# Minibinder substitutions against a Paenibacillus DUF7716 domain-containing protein

Target sequence: MDKLLKFEEVLLYSNKFSWADSLFLPVSKDWSISSYCAVLNMDDLEDDEELPQFALENNLIYALNMSDVQDMVKNAKEQRPELSVFELFDAFLYYYQNDAFMLFE

Starting binder: MFAEIMFALRNGDFEEAQRLLEELKKRFPGKEEYIEKFQYKLKNLARLASSEEERQEIIDKLGRAFERLEAILQ

This is the structural model for those sequences.
């Protein structure tokens, strides 16, 4: 069932989502832990479709595959086992912007 | 084989990159899921290029992601 989620929920519970799904965040790109987002599967898209209809209807854009989000969260927790959701968000933004894991040194 | 895949990605030949990635899976039994995750990223990002500038950005992201995959496999 496609539904809007709070981004903090996805960051905190990333392992509850399929690695084969994708994260969609608001087109405005003023993202925060409170942003509404969606975790959607892209396998059923027709060849002429770029985005799932649910994403289009809710003004969301593709951000990352959930496998990337899961890898980012795993890496962050390996560096710091106790991270706040705000620290996870900072690590997410770094990963999204740089295609690399943020270092918490 | 890694160089061949990177070359295909850099030229935007995503079909060839996918073909080579399928062959790569045969060389790394037990690590296929890492390659499959990259293939899924490639599939999803390939849909999103709507301009030459966006296409180059996607190619650059895929190149960096492939370097991380390469490090995991070796």
């Amino acid at each position: 069932m496609d539904k809007l989620l709070k981004f903090e929920e996805v960051l905190l519970y990333s392992n509850k989502f399929s690695w084969a799904d994708s994260l969609f965040l608001p087109v405005s790109k003023d993202w925060s832990i409170s942003s509404y987002c969606a975790v959607l599967n892209m396998d059923d898209l027709e060849d002429d479709e770029e985005l799932p209809q649910f994403a289009l209807e809710n003004n969301l854009i593709y951000a990352l595959n959930m496998s990337d989000v899961q890898d980012m969260v795993k890496n962050a927790k390996e560096q710091r086992p106790e991270l706040s959701v705000f620290e996870l968000f900072d690590a997410f933004l770094y990963y999204y912007q740089n295609d690399a894991f943020m270092l918490f040194e | 084989m890694f160089a061949e895949i990177m070359f295909a990605l850099r030229n935007g030949d995503f079909e060839e990159a996918q073909r080579l990635l399928e062959e790569l899976k045969k060389r790394f039994p037990g690590k296929e899921e890492y390659i499959e995750k990259f293939q899924y990223k490639l599939k999803n990002l390939a849909r999103l290029a709507s301009s030459e500038e966006e296409r180059q950005e996607i190619i650059d992201k895929l190149g960096r992601a492939f370097e991380r995959l390469e490090a995991i496999l070796q």

All structures and outcomes here were computed, and none was tested experimentally.

## Glu36 to Ser, Lys41 to Arg, Arg64 to Leu

Binder Lys41 (helix 3) and Arg64 (helix 4) formed salt bridges with target Asp68 and Asp99, respectively, while Glu36 (helix 3) had no steady contact. In silico, this mutant lowered affinity, and the starting design remained the incumbent. No reliable pose emerged. Losing the charge facing Asp99 may have contributed.

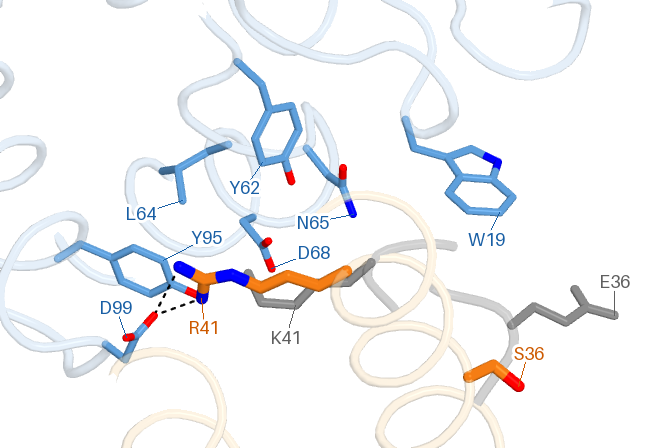
Lys41 to Arg and Glu36 to Ser near target Trp19 and Asp68, with old side chains gray, new ones orange and target residues blue. These views use one predicted model apiece and draw its polar contacts as dashes; the description keeps to bonds found in a majority of the models.

## Tyr40 to Phe, Asn44 to Asp, Lys61 to Tyr

In helix 3, Tyr40 hydrogen-bonded to target Asp43, and Asn44 to target Ser22 and Asn65. Lys61, in helix 4, engaged target Asp99 and the Tyr96 backbone. For this mutant, the model expected binding to fall, and the incumbent stayed. The binder could not be placed confidently, perhaps because polar partners were removed and negative charge was added against an acidic surface.

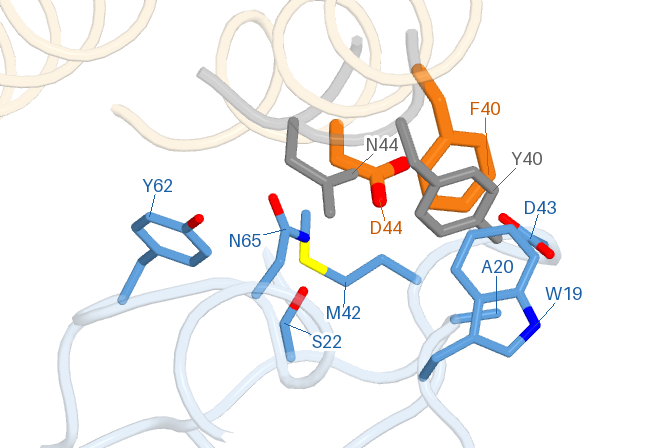
Asn44 to Asp and Tyr40 to Phe near target Ser22, Asp43 and Asn65.

## Lys37 to Phe, Leu48 to Phe, Arg64 to Ala

In helix 3, Lys37 lay against target Trp19 and Ser67, and Leu48 against target Tyr62. Arg64 paired with target Asp99. When it came to this mutant, predicted binding got worse, so it was dropped. Its pose was uncertain, and no single substitution could be blamed.

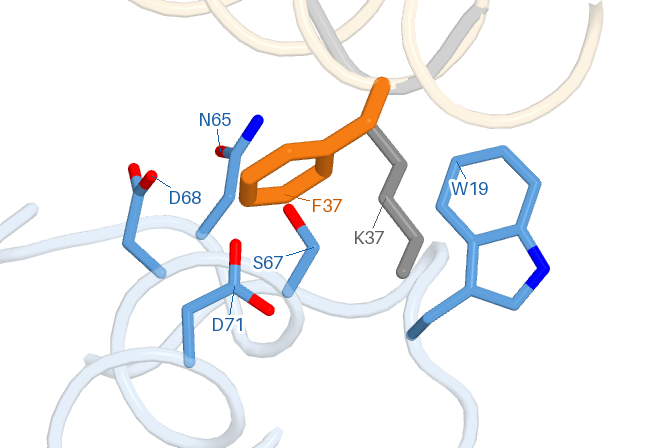
Lys37 to Phe, overlaid on the incumbent's pose, near target Trp19 and Ser67.

## Arg27 to Gln, Tyr40 to Lys, Ser50 to Lys

Tyr40 contacted target Ala20 and Asp43, the loop residue Ser50 grazed target Glu50, and Arg27 (helix 2) had no lasting contact. The computed call was that binding went up, and this mutant became the incumbent. Lys40 still touched Ala20 and formed a salt bridge with Asp43, while binder Lys43 lost its own. Lys50 paired with Glu50. Matching charges to these acidic loop residues plausibly helped, though the substitutions were not separated.

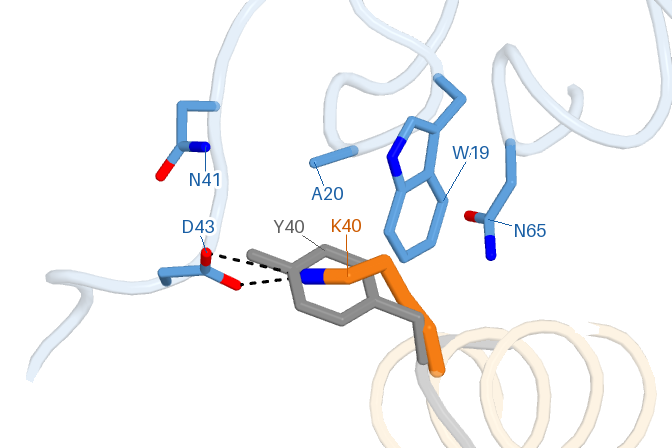
Tyr40 to Lys near target Trp19, Ala20 and Asp43.

## Leu48 to Phe

Leu48 now rested on target Glu50 and Tyr62. The short version was likely better binding, and Phe48 was carried forward. The ring kept those contacts and reached target Met42 and Leu51, apparently covering this largely hydrophobic patch more fully. This suggested that Phe48 had not been the problem in the earlier triple mutant.

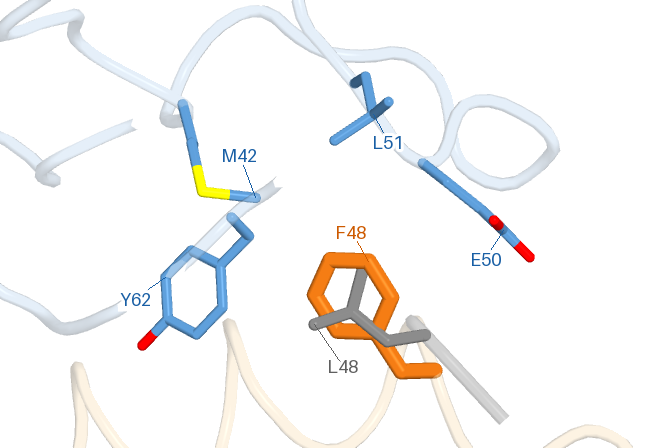
Leu48 to Phe among target Met42, Glu50, Leu51 and Tyr62.

## Lys61 to Leu

Lys61 packed against target Asp99 and formed a salt bridge with it. With this substitution, recognition of the target was predicted to deteriorate sharply, so lysine stayed. Leu61 hardly reached Asp99, and the lost charge pair was the likely cause.

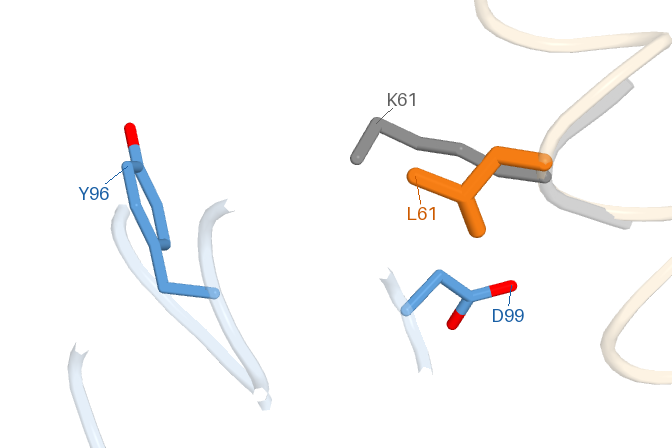
Lys61 to Leu near target Tyr96 and Asp99.

## Glu15 to Ala, Arg55 to Lys, Gly63 to Val

Glu15 (helix 2), Arg55 and Gly63 (both helix 4) made no steady target contact. In silico, the mutant raised affinity and became the incumbent. The new residues also stayed off the target, so contacts did not explain the gain. Replacing a flexible glycine may have steadied helix 4.

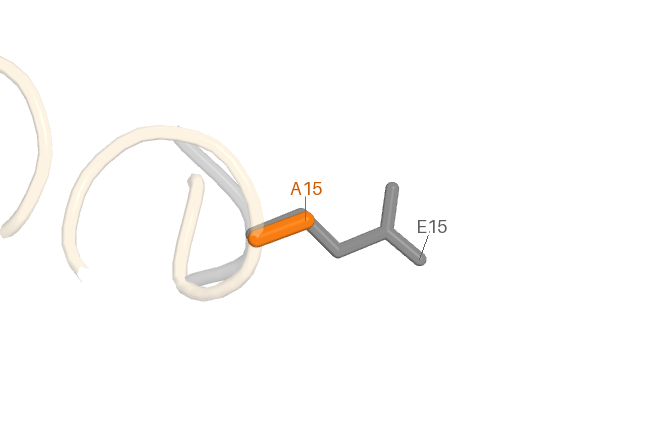
Glu15 to Ala, with no target residue close enough to draw.

## Phe48 to His

Phe48 covered target Met42, Glu50, Leu51 and Tyr62. For this substitution, the model expected binding to fall steeply, and phenylalanine was retained. His48 kept only Glu50 and Tyr62. Binder Lys50 stopped packing on Glu50, although Lys40 picked up target Trp19. The smaller, more polar ring probably suited the hydrophobic patch poorly.

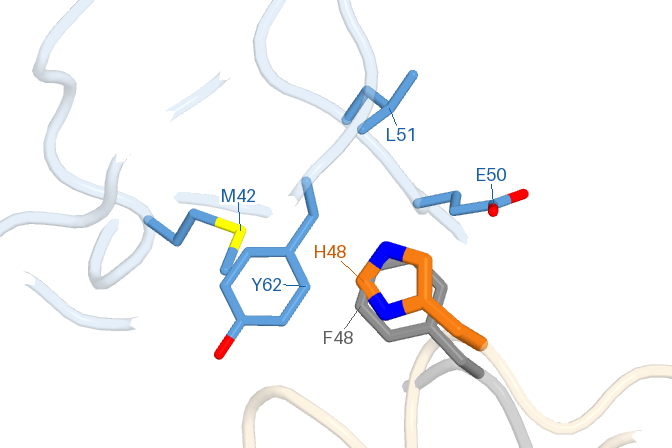
Phe48 to His among target Met42, Glu50, Leu51 and Tyr62.

## Glu36 to Pro, Lys50 to Ile, Arg64 to Leu

Glu36 brushed target Trp19, Lys50 paired with target Glu50, and Arg64 lay against target Asp99. When it came to this mutant, predicted binding got much worse, and the incumbent stood. Pro36 still brushed Trp19 and Leu64 still packed on Asp99, but Ile50 lost the salt bridge and most of its contact. That loss, or proline straining helix 3, could have been responsible.

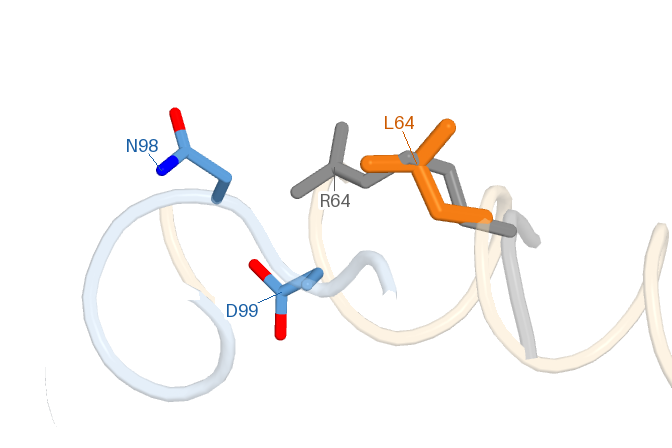
Arg64 to Leu near target Asn98 and Asp99.

## Lys37 to Arg, Asn44 to Arg, Phe48 to Ile

Lys37 touched target Trp19 and Ser67, and Phe48 covered the hydrophobic patch. Asn44 hydrogen-bonded to target Ser22 and Asn65 while packing on Met42 and Tyr62. The computed call was that binding went far down, so nothing was kept. No dependable pose was found. Arginine may have been too long for the site Asn44 occupied, and isoleucine a poor replacement for the ring.

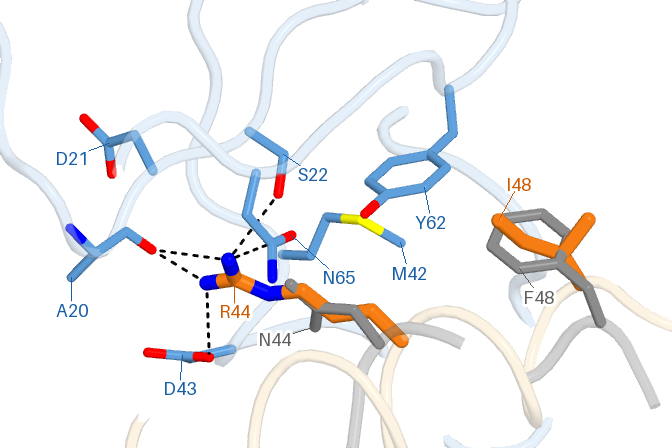
Asn44 to Arg and Phe48 to Ile near target Ser22, Met42, Tyr62 and Asn65.

## Lys37 to Glu, Lys43 to His, Phe48 to Tyr

Lys37 lay on target Trp19 and Ser67, Lys43 (helix 3) grazed target Asp43, and Phe48 sat on the patch around target Tyr62. The short version was likely much worse binding, and the incumbent remained. The model settled on no clear pose. Reduced positive charge or a hydroxyl in the hydrophobic patch might each have hurt.

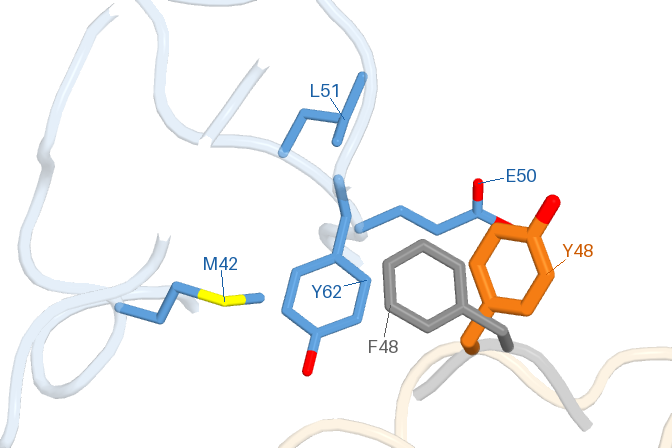
Phe48 to Tyr, overlaid on the incumbent's pose, among target Met42, Glu50, Leu51 and Tyr62.

## Glu70 to Met

Glu70, in helix 4, had no consistent target contact. With this substitution, recognition was predicted to continue about unaltered, and it was not adopted. Met70 also stayed clear of the target, which probably explained the indifference.

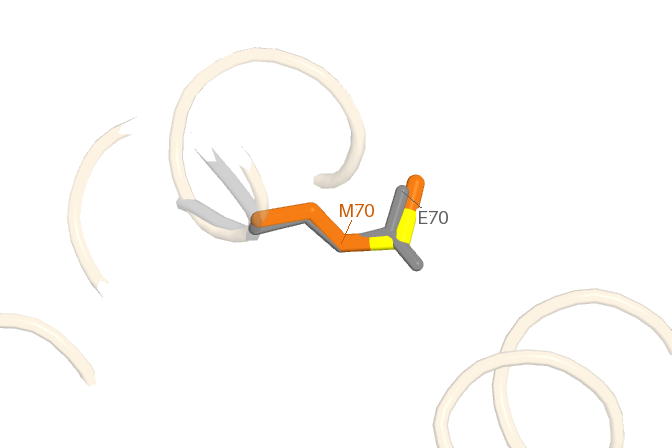
Glu70 to Met, with no target residue close enough to draw.

## Phe7 to Ala, Ile35 to Val, Ala65 to Ser

These residues, in helices 1, 3 and 4 respectively, had no steady target contact. In silico, the mutant raised affinity and became the incumbent. The replacements made no steady contact either, but binder Lys41 now packed against target Asp68. A small shift in helix packing was a possible cause.

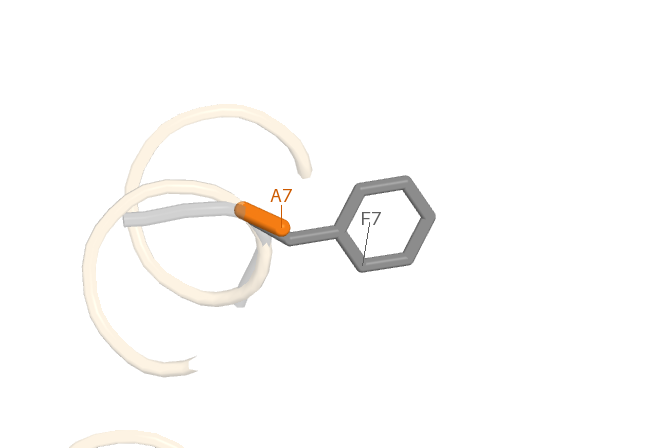
Phe7 to Ala, with no target residue close enough to draw.

## Tyr34 to Asp

Tyr34, in helix 3, did not steadily touch the target. For this substitution, the model expected binding to rise, and Asp34 was carried forward. It too stayed off the target. Neighbouring Glu33 came to rest on target Trp19, while binder Arg47 lost a hydrogen bond to the target's Leu45 backbone. The benefit was presumably indirect.

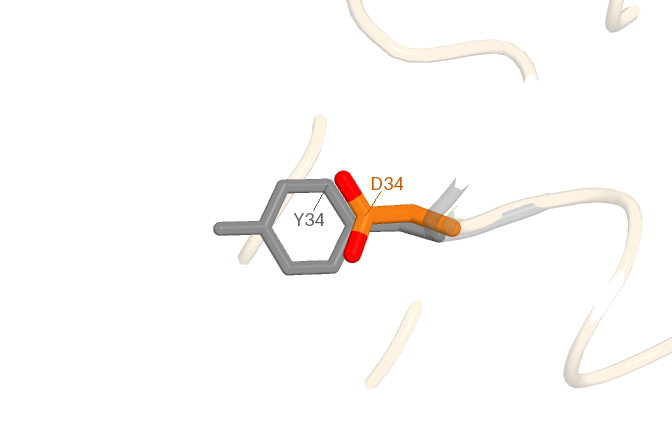
Tyr34 to Asp, with no target residue close enough to draw.

## Lys41 to His, Phe48 to Asn, Arg64 to Tyr

Lys41 paired with target Asp68, Phe48 contacted target Glu50, Leu51 and Tyr62, and Arg64 touched target Asp99. When it came to this mutant, predicted binding got much worse, and it was set aside. The complex had no trustworthy pose, perhaps because positive charge and the hydrophobic ring were lost together.

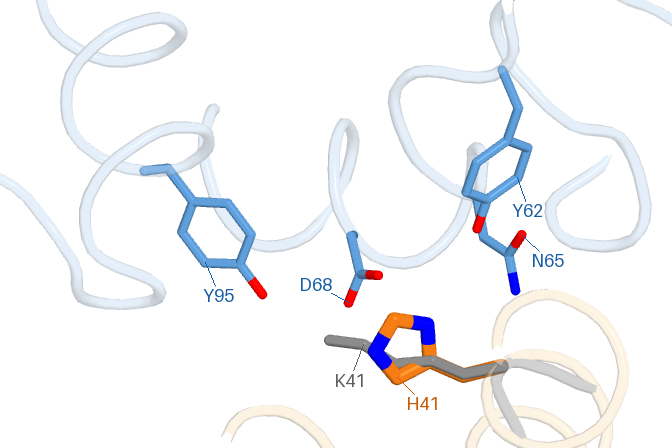
Lys41 to His, overlaid on the incumbent's pose, near target Asp68 and Tyr95.

## Lys40 to His

Lys40 touched target Ala20 and formed a salt bridge with target Asp43. The computed call was roughly flat binding, so lysine stayed. His40 packed on target Trp19 and Ala20 and hydrogen-bonded to Asp43, Asn65 and the Ala20 backbone. Binder Arg47 regained its bond to the target's Leu45 backbone, while Asn44 stopped packing on target Tyr62. The new contacts seemingly just offset the lost ones.

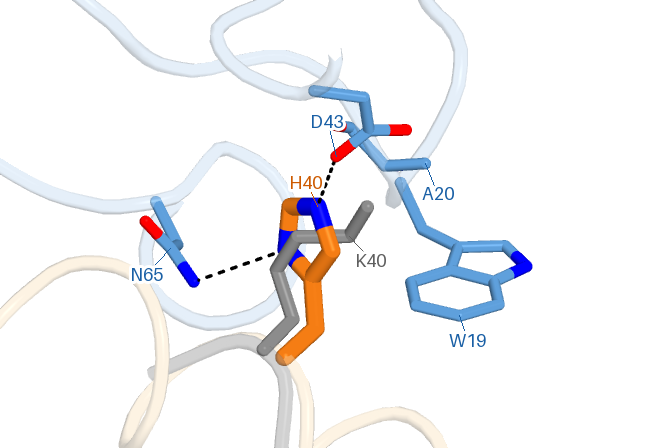
Lys40 to His near target Trp19, Ala20, Asp43 and Asn65.

## Lys41 to Leu, Leu45 to Phe, Arg47 to Pro

In helix 3, Lys41 paired with target Asp68, Leu45 rested on target Tyr62, and Arg47 hydrogen-bonded to the backbone of target Glu46 and Glu49. The short version was likely much worse binding, and the incumbent held. No convincing pose was obtained. Leucine and proline could not supply those polar interactions, and proline may also have distorted the helix.

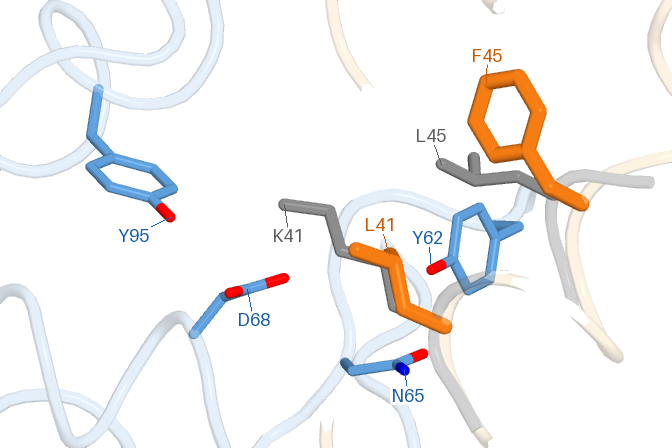
Lys41 to Leu and Leu45 to Phe, overlaid on the incumbent's pose, near target Tyr62 and Asp68.

## The final design and what the target favored

The best design was the incumbent established by Tyr34 to Asp: MFAEIMAALRNGDFAEAQRLLEELKKQFPGKEEDVEKFQKKLKNLARFAKSEEEKQEIIDKLVRSFERLEAILQ

It had a confidently modelled interface and was predicted to bind far better than the starting design.

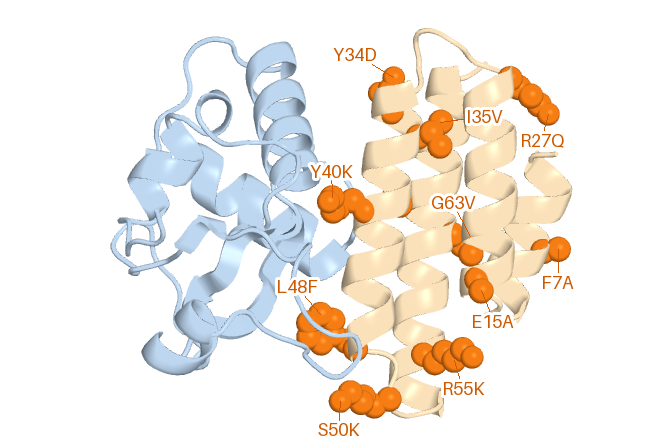
The final complex, with the target pale blue, the binder pale orange and side chains differing from the start as orange spheres.

The predictions favored hydrophobic packing around target Tyr62, flanked by basic side chains. Binder Leu45 and Phe48 supplied the packing, and at position 48 phenylalanine outperformed both leucine and histidine. Nearby, the compact amide of Asn44 hydrogen-bonded to target Ser22 and Asn65, though it was never changed alone.

Binder Lys40, Lys41, Lys50 and Lys61 met target Asp43, Asp68, Glu50 and Asp99, respectively. The evidence for needing a charge was clearest at position 61, whereas position 40 also accepted a hydrogen-bonding histidine. Binder Arg47 held the target's Glu46 and Glu49 backbone, Arg64 and Arg68 engaged target Asp99, Arg68 also reached Tyr95, and Glu33 and Lys37 lay on target Trp19.

The predictions disfavored leucine in place of Lys61 and a polar ring at position 48. Less certainly, since these came only in combinations, they argued against prolines in helix 3, changes to Asn44 and removing other positive charges that faced the target's acidic residues.